Researcher: The target is an eRF1 domain-containing protein from the TACK group.

Target sequence: MGAVKKLVLADTMLRETSDEKRLQIEALMKEVERKGGRIIVVSTGHEAGAKLLALGGVAALLRFAQR

Starting minibinder: SIVIYIKDEGGGETWLEVFFLPPPPPPPPSSKALLGFRKLIRRLRRRNLFREATEEEEEELNRIFSKGLEVFREIRERERRRREEREEEQ

Computed backbone of the complex, before any changes:
């Protein structure tokens, strides 16, 4: 239910990524878990995954903007 | 991070948050740190909170990310112009 509905990760972010990126991803995953959201992995072998990488490899779909 | 509002012609409305992670730098992580990461993922899978996208989700995400990339380019262009304006004021 919270603001984050789905956290979306490119599959490469789960394997060959820096310690700094991994820690940030871990923090995001724990926050999403705590707030009742879900985590979706997209293959970079597909267009969606490649586009996600161009956006930084990690994105969130929000239920609504926080003000 | 940057939050992007996306409304496609299909009627979907989405707020997309993009995270600018640090640049990729050093060698592979230690096995100890990677084990903790894998344990987190395993726990989330057991709770049905972590899975691969379905084909339908991939199609939707492809549309969303296409729009996100367009908006992201526009944001970068606006930021470039604002920097130029500040330099002119000094």
């Amino acid at each position: 239910m919270g603001a984050v509905k789905k956290l979306v990760l490119a599959d490469t972010m789960l394997r060959e990524t820096s310690d700094e990126k991994r820690l940030q991803i871990e923090a995001l995953m724990k926050e999403v878990e705590r707030k009742g959201g879900r985590i979706i992995v997209v293959s970079t072998g597909h267009e969606a995954g490649a586009k996600l990488l161009a956006l930084g490899g990690v994105a969130a779909l929000l239920r609504f903007a926080q003000r | 991070s940057i939050v992007i509002y996306i409304k496609d012609e299909g009627g979907g409305e989405t707020w997309l948050e993009v995270f600018f992670l640090p640049p990729p730098p050093p060698p592979p992580p230690s096995s100890k740190a990677l084990l903790g990461f894998r344990k987190l993922i395993r726990r989330l899978r057991r709770r049905n909170l972590f899975r691969e996208a379905t084909e339908e989700e991939e199609e939707e995400l492809n549309r969303i990310f296409s729009k996100g990339l367009e908006v992201f380019r526009e944001i970068r262009e606006r930021e470039r112009r604002r920097r130029e304006e500040r330099e002119e004021e000094q």

Modeller: All structures and binding effects here are predictions, and none of these binders has been made or tested.

Researcher: What does p.Arg51Thr + p.Glu52Ile do in the binder's third strand?

Modeller: It ranks level with the starting design, which remains the current lead. Threonine keeps the backbone hydrogen bonds to target Ile39 and Val41. It ends a like-charge approach to target Lys6 but loses packing on Ile40, and binder Glu57 loses its salt bridge to Lys6, so the effects may cancel. Position 52 only grazes the target.

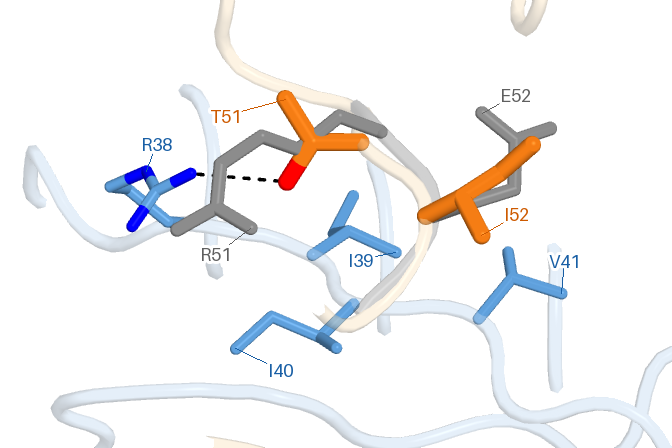
Binder p.Arg51Thr + p.Glu52Ile beside target Arg38 to Val41, with old side chains gray, new ones orange and target residues blue. In every panel, a dashed line is a polar contact in that particular model; the text goes by what most predictions agree on, which may be fewer bonds.

Researcher: And p.Glu52Gly + p.Phe65Tyr?

Modeller: That is a far poorer predicted binder. In the second helix, Phe65 sits against target Val8, Ala48, Leu52 and Leu55; tyrosine trades Val8 for Lys51. Its hydroxyl may suit that nonpolar patch badly, though glycine could also loosen the third strand.

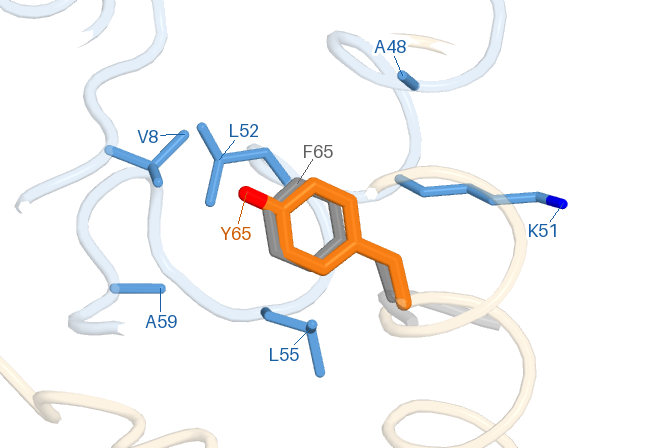
Binder p.Phe65Tyr among target Val8, Ala48, Lys51, Leu52 and Leu55.

Researcher: How does p.Leu44Arg + p.Glu57Phe fare?

Modeller: It scores far below the current lead. Arg44, in the first helix, gives up leucine's packing on target Met29 and forms a salt bridge with Glu33, while binder Arg43 loses its own. Phe57 replaces the salt bridge to target Lys6 with packing on Lys6, Ile40 and Leu61. The new contacts apparently do not repay those lost.

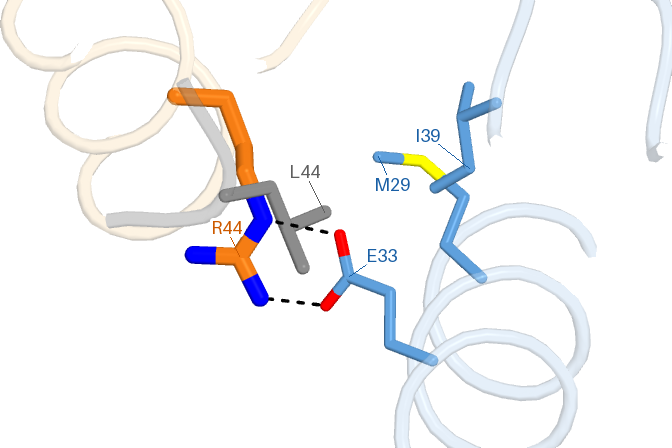
Binder p.Leu44Arg near target Met29, Glu33 and Ile39.

Researcher: What about p.Leu16Thr + p.Phe50Gly, in the second and third strands?

Modeller: The calculation strongly disfavors it and cannot place the binder with confidence, so the new contacts are unknown. Phe50 covers target Leu14, Met29, Ile39 and Val41, and glycine presumably leaves a cavity. Leu16 touches the target only lightly, but its replacement may contribute too.

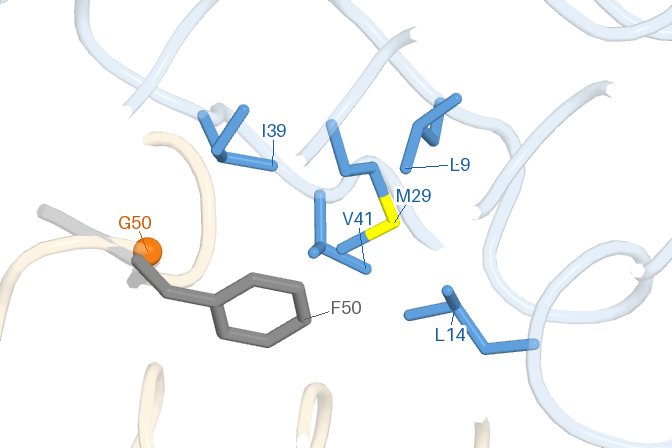
Binder p.Phe50Gly with target Leu14, Met29, Ile39 and Val41.

Researcher: What comes of p.Val18Leu + p.Ala33Val + p.Leu49Arg?

Modeller: A predicted gain, and this candidate becomes the current lead. Leu18 keeps the contact with target Leu55. In the first helix, Val33 packs on target Asp19, Arg22 and Leu23, where alanine makes little contact. Arg49, in a loop, adds hydrogen bonds to the backbone of target Gly36 and Gly37, despite lying near the like-charged Arg38. The added packing and bonds could both help, but their shares are unknown.

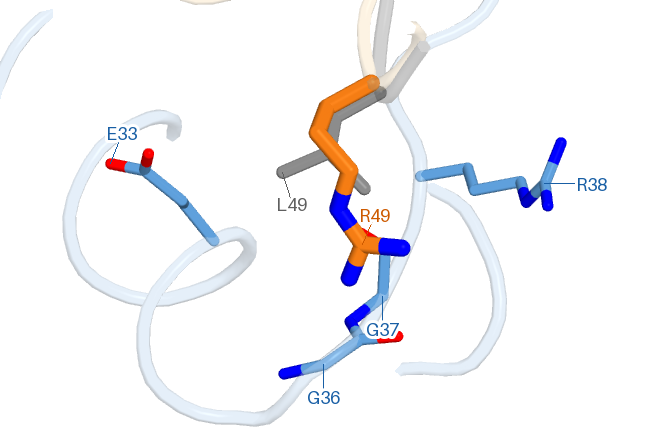
Binder p.Leu49Arg beside target Glu33, Gly36, Gly37 and Arg38.

Researcher: With those carried forward, how does p.Phe20Ile + p.Phe37Asp compare?

Modeller: It ranks lower. Ile20 loses the loop's hold on target Leu55 and Gly56. Phe37, in the first helix, spreads across target Leu14, Arg22, Ile25, Glu26 and Met29, whereas aspartate only brushes the similarly negative Glu26. Losing either ring's packing could account for the drop.

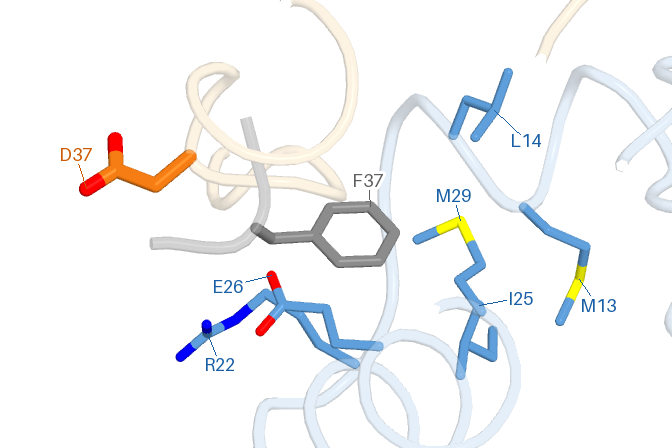
Binder p.Phe37Asp facing target Leu14, Arg22, Ile25, Glu26 and Met29.

Researcher: And p.Pro29Phe + p.Leu44Gln + p.Glu52Asp?

Modeller: The predicted loss is large. Positions 29 and 52 stay at the fringe of the interface. Gln44 hydrogen-bonds to target Glu33 but leaves Met29, as do binder Phe37 and Leu40, and Arg49 takes over Arg43's salt bridge to Glu33. Like the arginine candidate, this suggests that position 44 needs to be nonpolar, though neither isolates it.

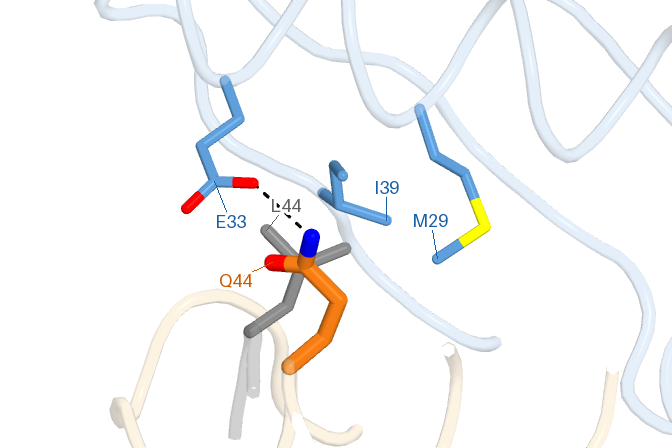
Binder p.Leu44Gln near target Met29, Glu33 and Ile39.

Researcher: Where does p.Glu17Asp + p.Ile41Ser + p.Arg51Val land?

Modeller: Far below the current lead. In the second strand, Asp17 loses the backbone hydrogen bond to target Ala60 and the packing on Leu62. Ser41, small and polar, hardly reaches target Met29, which isoleucine covers. Val51 keeps its strand pairing and lets go of target Ile40, much as threonine does without a net penalty, so the other substitutions are likelier causes.

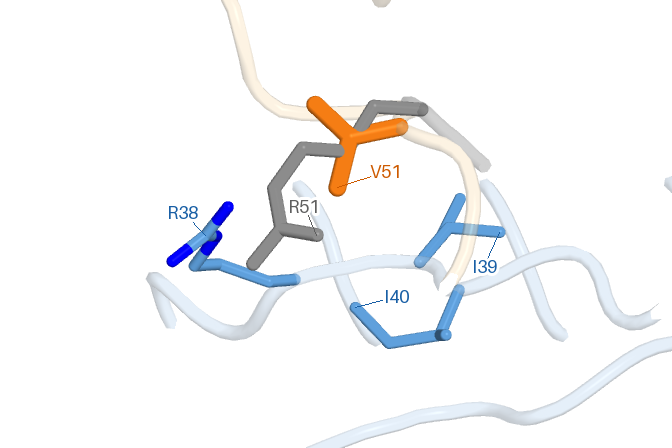
Binder p.Arg51Val beside target Arg38, Ile39 and Ile40.

Researcher: What does p.Pro24Ala + p.Leu34Ala + p.Glu52Arg do?

Modeller: The ranking barely moves, so the current lead stays. Ala24 has less contact than proline with target Ser18, but Ala34, in the first helix, still packs on target Arg22, suggesting that leucine's bulk is dispensable. Position 52 remains peripheral with its charge reversed.

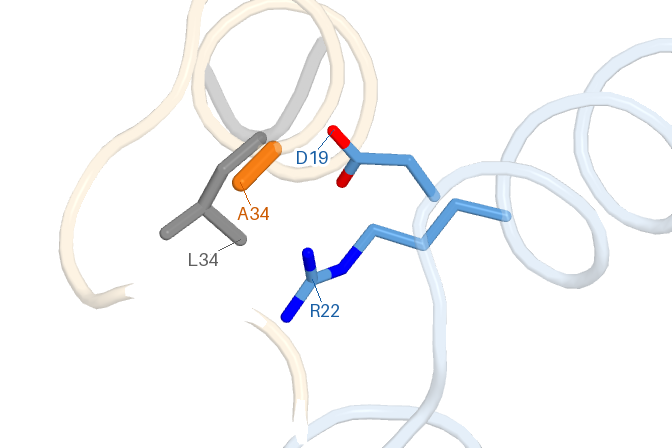
Binder p.Leu34Ala near target Asp19 and Arg22.

Researcher: How about p.Leu16Lys + p.Pro29Arg + p.Gly68Ile?

Modeller: The calculation disfavors it. Lys16 loses leucine's packing on target Ala59, and Arg29 finds no lasting partner. Ile68, in the second helix, gains target Leu55, but the binder shifts and its Trp15 loses both packing and backbone pairing with target Leu62. A charge at 16 or extra bulk at 68 might displace that strand.

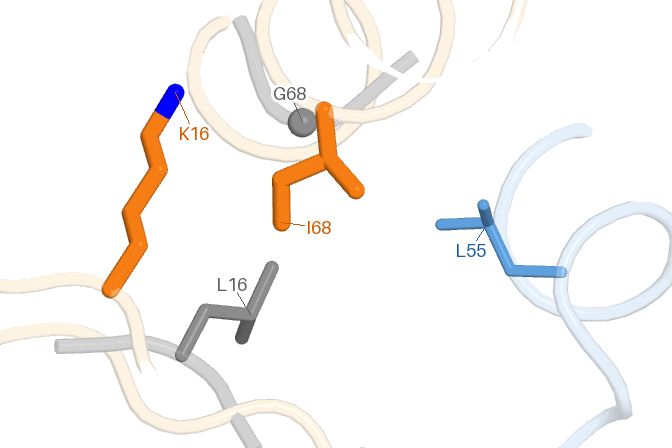
Binder p.Leu16Lys + p.Gly68Ile near target Leu55, with the old binder laid onto the new pose.

Researcher: And p.Val3Ile + p.Ser30Pro + p.Phe72Tyr?

Modeller: It scores about the same and is not kept. In the first strand, Ile3 packs on target Leu62 just as valine does. Tyr72, in the second helix, rests more fully on target Leu55, while Pro30 loses a backbone hydrogen bond to target Asp19. These small changes may offset each other.

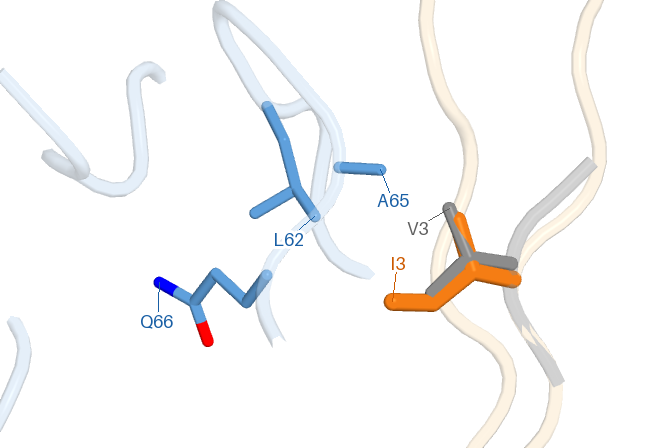
Binder p.Val3Ile near target Leu62, Ala65 and Gln66.

Researcher: What happens with p.Arg51Thr + p.Glu52Ile + p.Glu58Tyr?

Modeller: There is no clear predicted change, and the current lead stands. Thr51 keeps its backbone pairing and exchanges packing on target Ile40 for a hydrogen bond to Arg38; Ile52 stays marginal. In the second helix, Tyr58 retains target His46 and adds Val42 and a hydrogen bond to the Ser43 backbone. The contacts do not explain why this brings no gain.

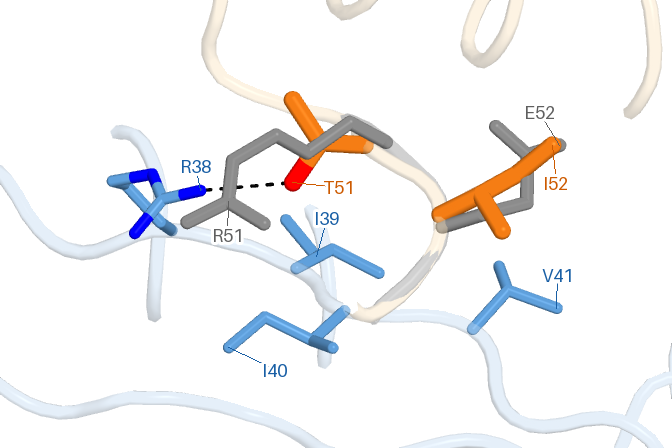
Binder p.Arg51Thr + p.Glu52Ile alongside target Arg38 to Val41.

Researcher: How does p.Glu17Tyr + p.Phe19Leu + p.Phe37Tyr rank?

Modeller: Lower than the current lead. Tyr17 preserves the strand pairing and also reaches target Met1. In the adjoining loop, the smaller Leu19 keeps target Leu28 and Val58 but loses Ala59, Ala60 and the backbone bond to Val58. Tyr37 hydrogen-bonds to the backbone of target Met13 while leaving Leu14 and Glu26. Phenylalanine may simply fit these sites better.

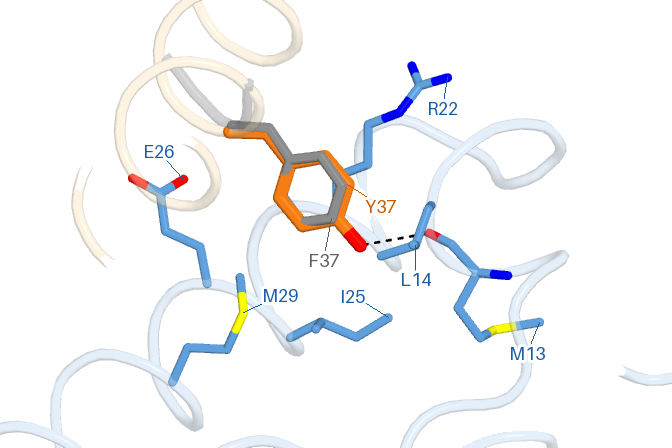
Binder p.Phe37Tyr among target Met13, Leu14, Arg22, Ile25, Glu26 and Met29.

Researcher: And p.Leu16Gly + p.Val33Ala?

Modeller: This is a poorer predicted binder. Ala33 gives up valine's packing on target Asp19, Arg22 and Leu23, and Gly16 loses target Ala59. The binder shifts, breaking the backbone bond between its Trp15 and target Leu62. That also happens with Lys16, which suggests that leucine helps seat the strand.

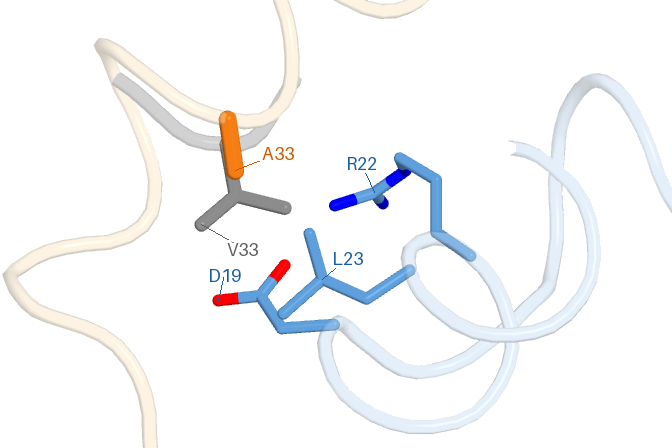
Binder p.Val33Ala facing target Asp19, Arg22 and Leu23.

Researcher: What about p.Pro24Ala + p.Pro27Ser + p.Phe50Leu?

Modeller: It scores above the current lead and replaces it. Ala24 moves from target Ser18 to Glu20. Where Pro27 has no stable contact, Ser27 hydrogen-bonds to the backbone of target Thr17 and Asp19; unlike proline, serine has a backbone NH to offer. Binder Ser31 also bonds to Asp19. Leu50 keeps target Ile39 and Val41 but loses Leu14 and Met29, with binder Ile41 picking up Leu14. The anchored loop is a plausible, though unisolated, source of the gain.

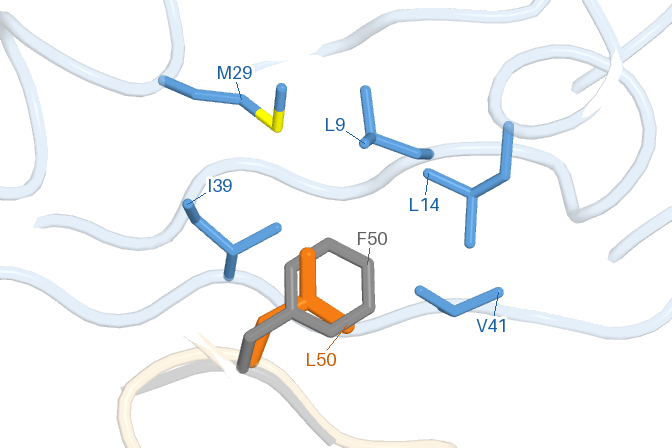
Binder p.Phe50Leu with target Leu14, Met29, Ile39 and Val41.

Researcher: On that background, what does p.Leu34Ala + p.Phe72Tyr do?

Modeller: The calculation favors it, making it the current lead. Ala34 still packs on target Arg22 and Tyr72 on target Leu55. Elsewhere, binder Phe19 gains target Met1, binder Leu44 loses target Ile39, and binder Arg38 approaches the like-charged target Arg22. These contacts offer no clear explanation, and both substitutions appear in earlier candidates that rank level, so context may matter.

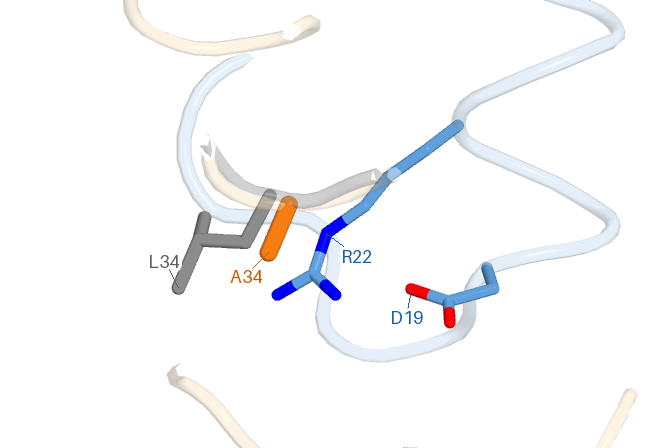
Binder p.Leu34Ala beside target Asp19 and Arg22.

Researcher: Which design is best overall?

Modeller: That one, a far better predicted binder than the start, with a confidently modelled interface. It carries p.Val18Leu + p.Pro24Ala + p.Pro27Ser + p.Ala33Val + p.Leu34Ala + p.Leu49Arg + p.Phe50Leu + p.Phe72Tyr.

Final sequence: SIVIYIKDEGGGETWLELFFLPPAPPSPPSSKVALGFRKLIRRLRRRNRLREATEEEEEELNRIFSKGLEVYREIRERERRRREEREEEQ

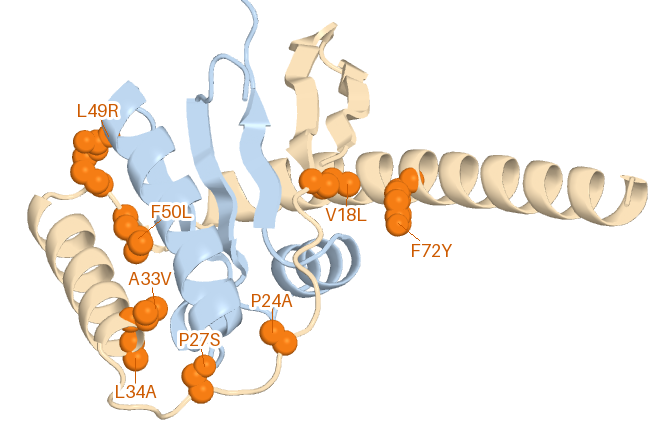
The final complex, with the target pale blue, the binder pale orange and side chains that differ from the start as orange spheres.

Researcher: So what does this target want from a binder?

Modeller: The predictions favor backbone pairing along two target strands, with nonpolar packing around them. Binder positions 15, 17 and 19 pair with target Leu62, Ala60 and Val58, while 49, 51 and 53 pair with Ile39 and Val41. Favored designs keep leucine at 16 and phenylalanine at 19 and 20. Binder Phe37, Leu40, Ile41 and Leu44 cover the target surface around Leu14, Ile25 and Met29, and Phe65 and Leu69 cover that around Leu52 and Leu55. Position 50 appears to need a sizeable hydrophobic residue, with leucine sufficient.

At the edges, the favored combinations include serine at 27 against the target's Thr17 to Asp19 loop, valine at 33, alanine at 34, arginine at 49 and tyrosine at 72. They retain the salt bridges from binder Arg43 to target Glu33 and from binder Glu57 to target Lys6.

Since the substitutions come in groups, the warnings are inferences. The predictions argue against glycine in the binder's strands, aspartate at 17, and polar or charged replacements at 16, 37, 41, 44 and 65, especially where a new polar contact costs nonpolar packing.